# Mutating an antibody Fv against a Streptomyces LmrA/YxaF-like protein

The target was the transcriptional regulator LmrA/YxaF-like C-terminal domain-containing protein from an unclassified Streptomyces.

Target sequence: MAAAEAFARWRSLVHDKLRSSGISESYAHDLAHTVISAIEGAELAAQVFRSKEPLEIAGKRLARLITLHQ

Starting Fv, with the heavy chain (HC) and light chain (LC) each numbered sequentially: VH: QVQLVQSGAEVKKPGASVKVSCKASGYTFTYNNINWVRQAPGQGLEWMGWISLNSGITNYAQKVQGRVTMTADTSTSTAYMDLRSLRSDDTAVYYCARLIIEDTPDGYIISAVWGQGTTVTVSS VL: DIVMTQTPLSLSVTPGQPASISCKSSQSLLIIPGYTPLYWYLQKPGQPPQLLIYEASNRASGVPDRFSGSGSGTDFTLKISRVEAEDVGIYYCMQDFQSPRTFGQGTKVEIK

Predicted complex (target, then binder):
């Protein structure tokens, strides 16, 4: 299914970015799922509230999470 | 304030190896990745790879894969780049750097910073 | 590898006039909304590079507000609203979207 493939591709892109930052394989897998789920939730909230604010907040906070090193 | 201080200039013959050091001060050494970037005379910047100082994981540019080894010694807060089988086109200034800003697990943001550079000349 | 293409490669500017440098990536650099790992550096004569702009549009600490970054996707711009003598040097864009990290060719900015 094309939609499932597109989501999997996006999650893989985030996963690969996390790996390139030194995050372990298992943590990168879990964080990539979390990041994509958070963005999808923020998109829904933006639609419901007719506001870009939820997505802007999520993007800003998740950018810090993606650049976090352990 | 964060500083990266590199070892001095090197002159090498083709086929030799060079090991450049990069000593960090002014912050917790293990919370960052050290990148190595080189610049041939009159040329632009070329990323060579990085090492995670916390985990020791490395990532090398394909162009130097097989000839480079990046290591770190946390007890001395020093990163090293060892480049082997030198060729004349390896003549460059070699920089160690934190290229981007990063967050730490304890909530601080670590600024970008570059070492002063180490000139490596490879000539017959 | 992502190719980063800068234009112009050289720029001669009268003091106090604006300057604009373009950086184009061979593919989109968007990771998620709000995070585009595109960076600008200035290498002044005889010095190592220094970070000016991070994540496309954010000024690094201590960078004057006459510098601004903008752009998204594949097209990015660095602007200097009023060029000063201390701004001379070579400007580079760099992507951290994927390994290997790659730089543009550089844009030399001079005062005429």
């Amino acid at each position: 299914m094309a939609a499932a493939e597109a989501f999997a591709r996006w999650r893989s892109l985030v996963h690969d970015k996390l790996r390139s930052s030194g995050i372990s394989e298992s943590y990168a897998h879990d964080l990539a799922h979390t990041v994509i789920s958070a963005i999808e939730g923020a998109e829904l909230a933006a639609q419901v509230f007719r506001s870009k604010e939820p997505l802007e907040i999520a993007g800003k906070r998740l950018a810090r999470l993606i650049t976090l090193h352990q | 304030q964060v500083q990266l201080v590199q070892s001095g200039a090197e002159v090498k013959k083709p086929g030799a190896s060079v090991k450049v050091s990069c000593k960090a001060s002014g912050y917790t050494f293990t919370y960052n990745n050290i990148n190595w970037v080189r610049q041939a005379p009159g040329q632009g910047l070329e990323w060579m790879g990085w090492i995670s100082l916390n985990s020791g994981i490395t990532n090398y540019a394909q162009k130097v894969q097989g000839r480079v080894t990046m290591t770190a010694d946390t007890s001395t807060s020093t990163a090293y780049m060892d480049l082997r089988s030198l060729r004349s086109d390896d003549t460059a200034v070699y920089y160690c750097a934190r290229l981007i800003i990063e967050d730490t697990p304890d909530g601080y943001i670590i600024s970008a910073v570059w070492g002063q550079g180490t000139t490596v000349t490879v000539s017959s | 590898d992502i190719v980063m293409t800068q234009t112009p490669l050289s720029l001669s500017v009268t003091p106090g006039q604006p300057a604009s440098i373009s950086c184009k990536s061979s593919q989109s650099l968007l990771i998620i909304p709000g995070y585009t790992p595109l960076y600008w550096y200035l290498q002044k004569p005889g010095q190592p590079p220094q970070l000016l702009i991070y994540e496309a549009s954010n000024r690094a600490s201590g960078v004057p507000d006459r510098f601004s970054g903008s752009g998204s996707g594949t097209d990015f711009t660095l602007k200097i609203s009023r060029v000063e003598a201390e701004d001379v040097g070579i400007y580079y864009c760099m992507q951290d979207f994927q390994s290997p990290r790659t730089f543009g060719q550089g844009t030399k900015v001079e005062i005429k």

All structures and binding outcomes described here were predicted computationally, and none was measured.

## 1. LC Y to S at position 35

For Y to S at LC position 35, predicted binding to the target was much lower than for the starting design. In CDR-L1, the tyrosine had rested against target K17, A63, I66 and T67, all on helices. Serine kept a hydroxyl but gave up the ring that spanned them, and the mutant could not be placed on the target with confidence. The loss of that broad surface was a likely cause, and the starting design was kept.

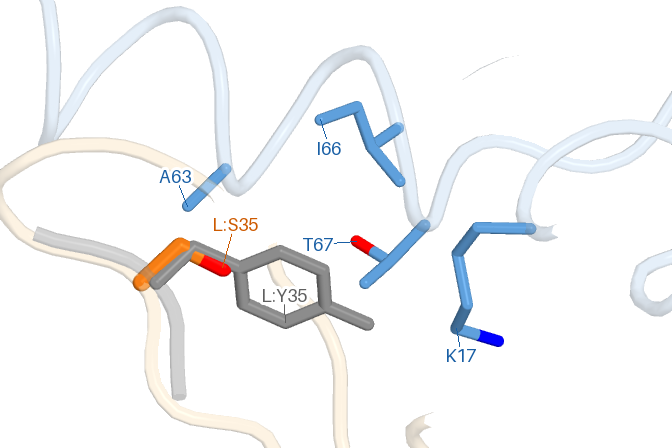
Y to S at LC position 35, overlaid on the earlier pose, with the old side chain in gray, the new one in orange and target K17, A63, I66 and T67 in blue. Each close-up shows one of several predicted models, with close polar atoms joined by dashes; the text follows the consensus of the predictions, so the two can differ.

## 2. LC Y to H at position 35

Here Y to H at LC position 35 was examined. Predicted binding was greatly diminished relative to the starting design. Histidine offered a ring to the same helical patch, but a smaller and more polar one, and again no reliable binding arrangement emerged. Together with the serine mutant, this suggested that the patch needed the size and largely nonpolar face of tyrosine. LC Y35 stayed.

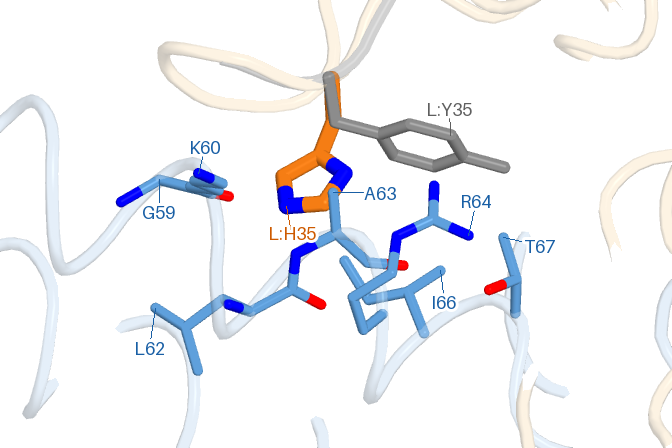
Y to H at LC position 35, overlaid on the earlier pose, near target residues including A63, R64, I66 and T67.

## 3. HC N to Y at position 32

The model said that N to Y at HC position 32 strengthened the interface over that of the starting design. This CDR-H1 asparagine had made no consistent contact with the target. Tyrosine reached target H69 and Q70, the last residues of the chain, and lay against them. The longer aromatic side chain probably helped by giving this terminal loop a surface to rest on. The mutant became the best design so far.

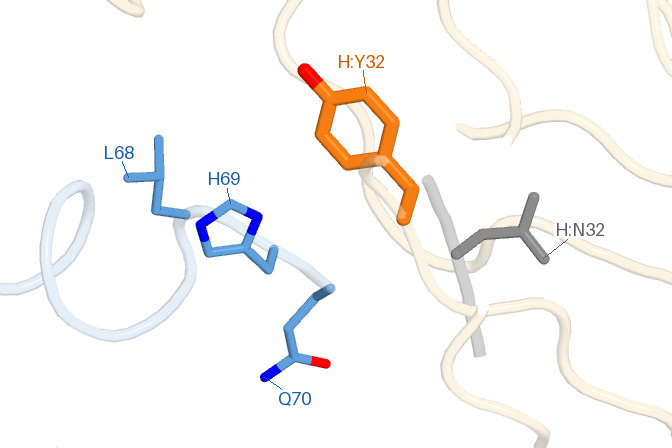
N to Y at HC position 32, with target L68, H69 and Q70.

## 4. HC W to F at position 50

For W to F at HC position 50, computed binding was much higher than for the best design so far. In that design, the CDR-H2 tryptophan had contacted target S21 and G22, where a helix gives way to a loop. Phenylalanine covered both, along with target S20.

Other contacts formed too. HC N54 met target H69, while HC S55 and LC R101 made hydrogen bonds to the backbone of target G22 and S20, respectively. The smaller ring may have let this stretch of small residues settle closer to the antibody, bringing its backbone within reach of polar side chains. HC F50 was carried forward with HC Y32.

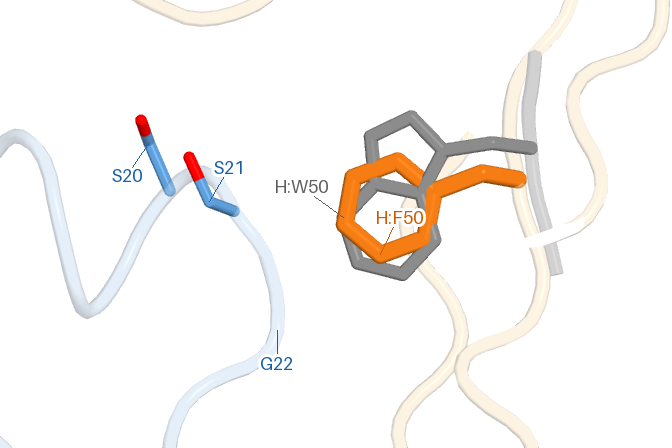
W to F at HC position 50, with target S20, S21 and G22.

## 5. LC L to F at position 30

Here L to F at LC position 30 was examined. It enhanced modelled binding over the best design so far. The CDR-L1 leucine had only grazed target L13, whereas phenylalanine sat against target W10. Next door, LC I31 gained a backbone hydrogen bond to target W10 and gave up its contact with target V14. Aromatic rings pack well against tryptophan, and that pairing, together with the hydrogen bond, plausibly outweighed the loss. LC F30 joined the two HC mutations in the best design so far.

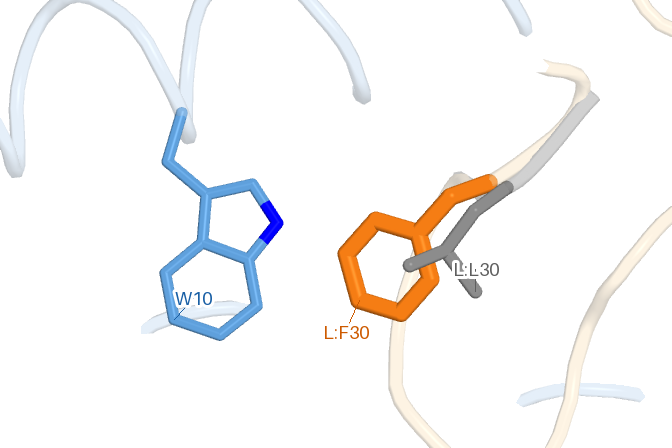
L to F at LC position 30, with target W10.

## 6. LC I to P at position 32

According to the model, I to P at LC position 32 severely weakened the interface of the best design so far. This CDR-L1 isoleucine had nestled among target W10, V35, I39 and L62, a hydrophobic cluster formed by helices. With proline, the prediction settled on no dependable complex. Proline has less reach and restricts the backbone, so it may have both left the cluster unfilled and bent the loop. The mutation was dropped.

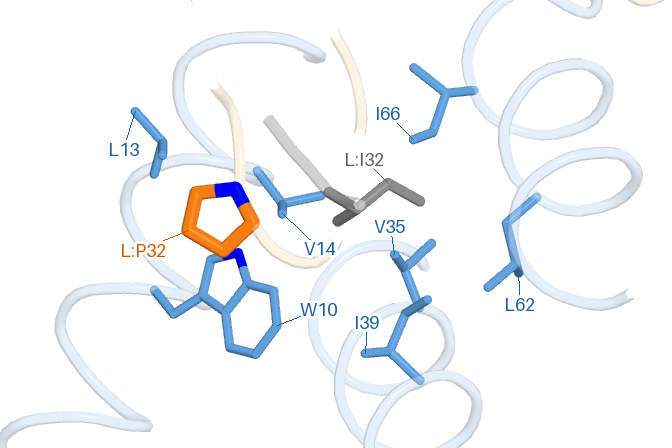
I to P at LC position 32, overlaid on the earlier pose, among target residues including W10, V35, I39 and L62.

## 7. LC P to W at position 33

For P to W at LC position 33, expected binding fell far below that of the best design so far. The CDR-L1 proline had fitted against target W10, I39 and L55. Tryptophan, despite its larger surface, found no lasting contact. The hydrogen bonds from the LC I31 backbone to target W10 and from LC R101 to target S20 also disappeared. The site seemed to suit a compact residue, and proline's rigidity may have shaped the loop. LC P33 was retained.

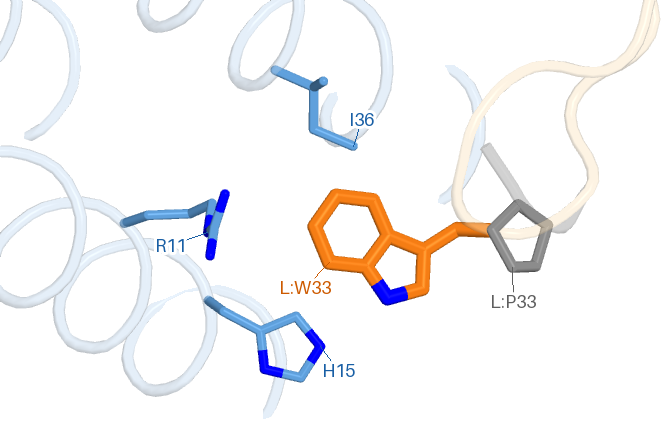
P to W at LC position 33, with the earlier binder overlaid on the new pose and target R11, H15 and I36 drawn.

## 8. HC Y to D at position 32

This mutant carried Y to D at HC position 32. Predicted binding was sharply diminished compared with the best design so far. Aspartate did not maintain the tyrosine's contacts with target H69 and Q70. Target H69 also lost its hydrogen bonds to the backbone of HC Y31 and HC N33, and its contact with HC N54. Neither asparagine nor aspartate, both short and polar, had engaged the target from here, which suggested that the large ring helped hold the target's tail against CDR-H1. Tyrosine stayed.

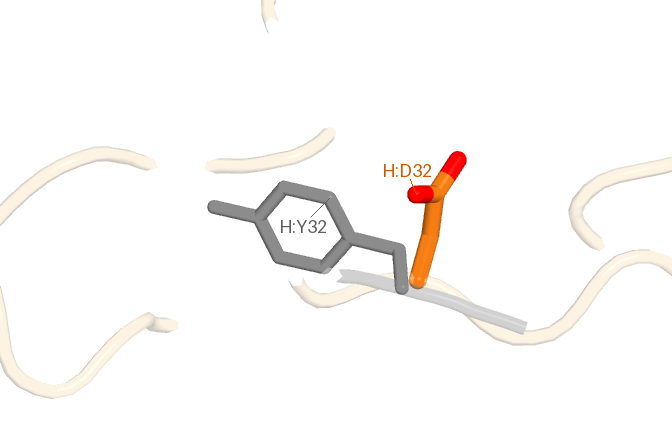
Y to D at HC position 32, with the earlier binder overlaid on the new pose and no target residue near enough to draw.

## 9. HC S to P at position 55

The model indicated that S to P at HC position 55 weakened the interface relative to the best design so far. The CDR-H2 serine had formed a hydrogen bond to the backbone of target G22. Proline, which cannot donate one, merely brushed that residue, and neighbouring HC N54 came away from target H69. The missing hydroxyl, perhaps with a change in loop shape, could account for the decline. Serine was kept.

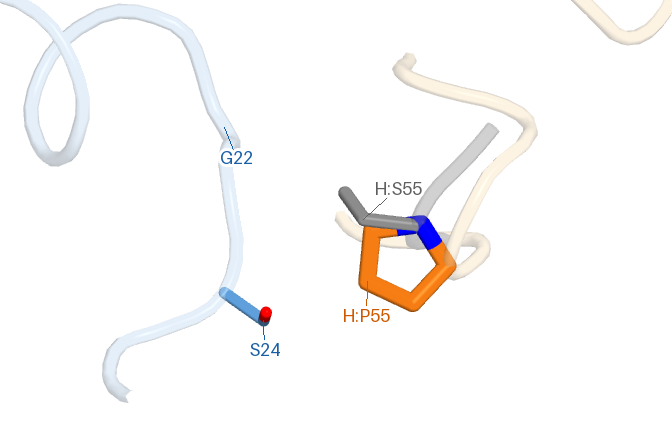
S to P at HC position 55, with target G22 and S24.

## 10. LC F to E at position 97

For F to E at LC position 97, predicted binding was much lower than for the best design so far. In CDR-L3, phenylalanine had covered target L13. Glutamate made only glancing contact with target L13, K17 and S20, and a hydrogen bond from LC R101 to target S20 was lost. A carboxylate was probably a poor partner for the leucine, and it formed no compensating salt bridge with the nearby lysine. The mutant was set aside.

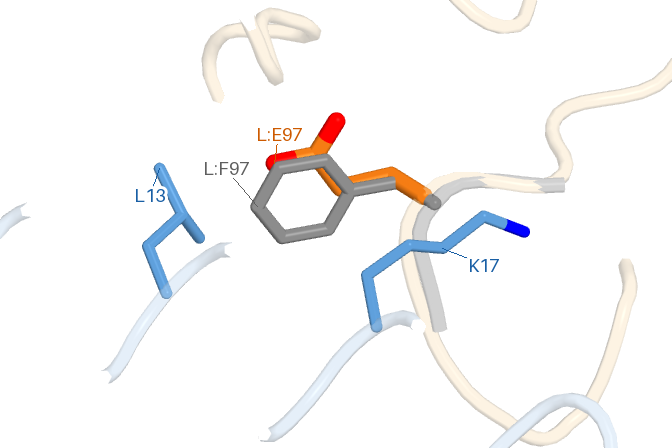
F to E at LC position 97, with target L13 and K17.

## 11. HC Y to H at position 31

Here Y to H at HC position 31 was examined. Computed binding was essentially unaffected compared with the best design so far. Both residues made a hydrogen bond to target H69 through the CDR-H1 backbone. Because that bond did not use the side chain, the position plausibly had room for either ring. With no clear gain, HC Y31 remained.

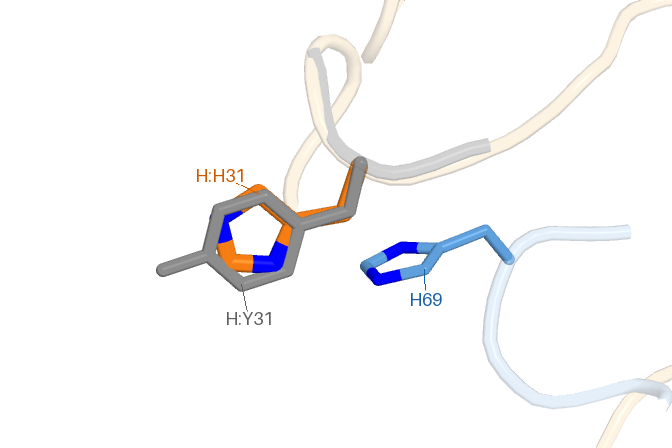
Y to H at HC position 31, with target H69.

## 12. LC Y to E at position 54

The model said that Y to E at LC position 54 left the interface far weaker than in the best design so far. This framework tyrosine had only skimmed target R64, and glutamate made no stable target contact despite its complementary charge. HC D103 gained a salt bridge to target R64, but CDR-H1 loosened: HC Y31 and HC N33 lost their backbone hydrogen bonds to target H69, and HC Y32 left target Q70. The tyrosine may therefore have mattered indirectly, by supporting the arrangement of the binding loops. It was kept.

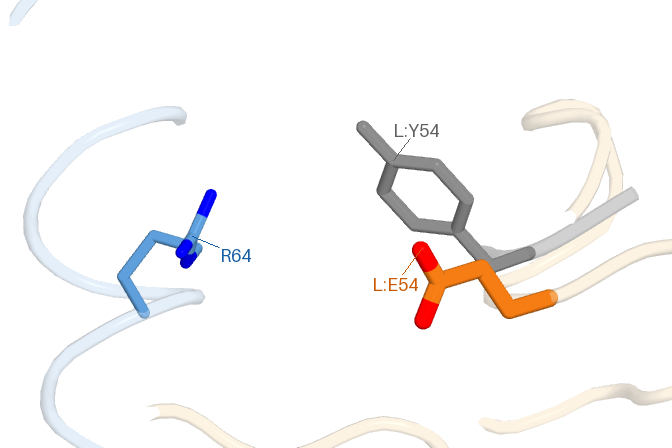
Y to E at LC position 54, with target R64.

## 13. HC Y to Q at position 108

For Y to Q at HC position 108, modelled binding held about level with the best design so far. The CDR-H3 tyrosine had made a hydrogen bond to target R61, while glutamine had no regular partner. The HC R98 hydrogen bond to the target Q70 backbone and the HC E102 salt bridge to target R64 also went.

In exchange, HC Y31 lay against target H69, HC I100 met target T67, and the backbone hydrogen bond of HC N33 moved from target H69 to Q70. Gains and losses appeared to cancel, and the mutation was not carried forward.

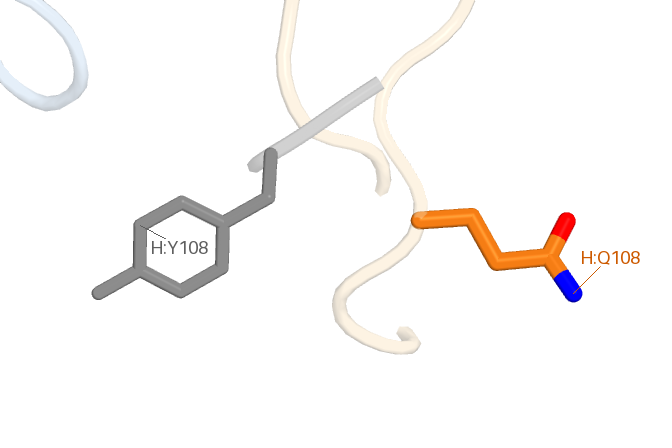
Y to Q at HC position 108, with the earlier binder overlaid on the new pose and no target residue near enough to draw.

## 14. LC Y to N at position 54

This mutant carried Y to N at LC position 54. Predicted binding was diminished relative to the best design so far. Asparagine did not keep the tyrosine's faint contact with target R64. That arginine also lost its salt bridge with HC E102, which now lay against target L68, and its contact with HC I110. HC R98 no longer bonded to the target Q70 backbone.

Since a neutral replacement also did harm, charge alone could not explain the results here. Both mutants disturbed HC contacts, consistent with a supporting role for the ring. LC Y54 again stayed.

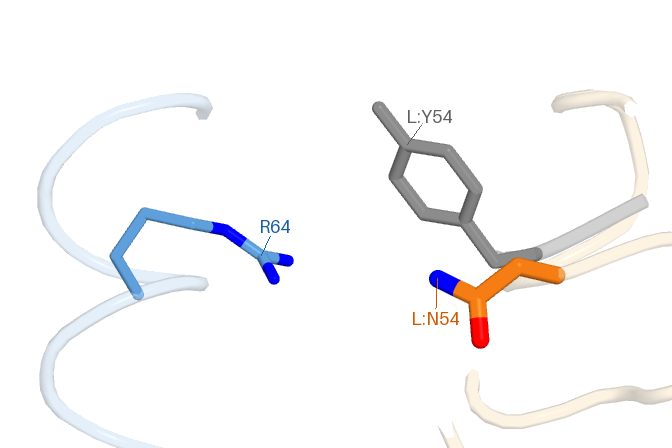
Y to N at LC position 54, with target R64.

## 15. HC S to Y at position 52

In the prediction, S to Y at HC position 52 greatly weakened the interface of the best design so far. The CDR-H2 serine had sat just within reach of target G22. The tyrosine mutant gave no trustworthy placement, so there were no new contacts to explain the result. One possibility was that the ring crowded a spot where the target loop ran close to the antibody. Serine was retained.

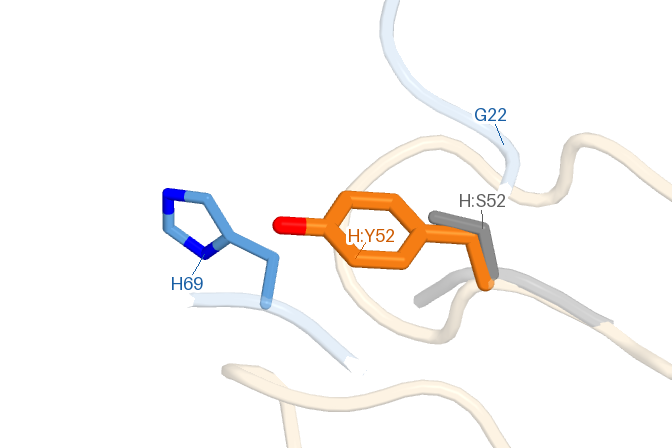
S to Y at HC position 52, overlaid on the earlier pose, with target G22 and H69.

## 16. HC N to W at position 33

For N to W at HC position 33, computed binding was far lower than for the best design so far. The CDR-H1 asparagine had linked two target segments, bonding to the backbone of S21 while pairing backbone to backbone with H69 and touching Q70. Tryptophan still contacted target S21 and Q70 but made neither hydrogen bond. HC Y32 and HC R98 also lost hold of target Q70, and HC N54 of target H69. Its bulk probably disrupted a closely fitted polar network, and the mutation was dropped.

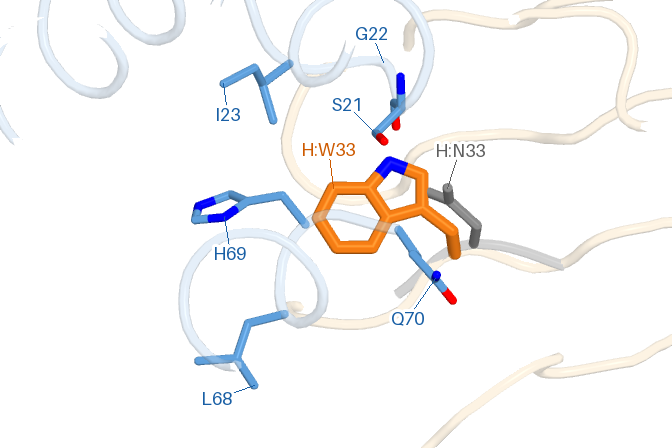
N to W at HC position 33, among target residues including S21, G22, H69 and Q70.

## The best design and what the predictions favored

The best design overall came from mutant 5. It combined N to Y at HC position 32, W to F at HC position 50 and L to F at LC position 30. Its predicted binding was far better than that of the starting design, and its interface was modelled with confidence.

Final sequence: VH: QVQLVQSGAEVKKPGASVKVSCKASGYTFTYYNINWVRQAPGQGLEWMGFISLNSGITNYAQKVQGRVTMTADTSTSTAYMDLRSLRSDDTAVYYCARLIIEDTPDGYIISAVWGQGTTVTVSS VL: DIVMTQTPLSLSVTPGQPASISCKSSQSLFIIPGYTPLYWYLQKPGQPPQLLIYEASNRASGVPDRFSGSGSGTDFTLKISRVEAEDVGIYYCMQDFQSPRTFGQGTKVEIK

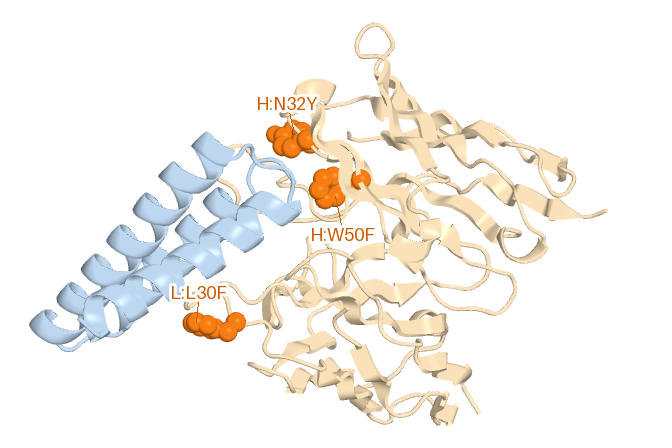
The whole final complex, with the target in pale blue, the binder in pale orange and the side chains that differ from the start as orange spheres.

On the target's helices, the predictions favored closely fitting hydrophobic side chains. These were an aromatic LC F30 against target W10, a branched LC I32 and compact LC P33 in the cluster around target W10 and I39, the broad ring of LC Y35 across target K17, A63, I66 and T67, and LC F97 on target L13.

At target S20 to G22 and the H69 and Q70 tail, they favored rings of suitable size alongside small polar residues. That meant tyrosine at HC 32, phenylalanine over tryptophan at HC 50, a small serine at HC 52, and HC N33 and HC S55 for hydrogen bonds to the target backbone. Salt bridges from LC D96 to target K17, and from LC E55 and HC E102 to target R64, were also present, though those positions were never mutated. Histidine at HC 31 and glutamine at HC 108 were tolerated without benefit.

The predictions disfavored bulky rings at LC 33, HC 33 and HC 52, and proline at LC 32 or HC 55. They also disfavored smaller polar or acidic replacements for the rings at LC 35, LC 97, HC 32 and LC 54, even though the last of these made little direct contact with the target.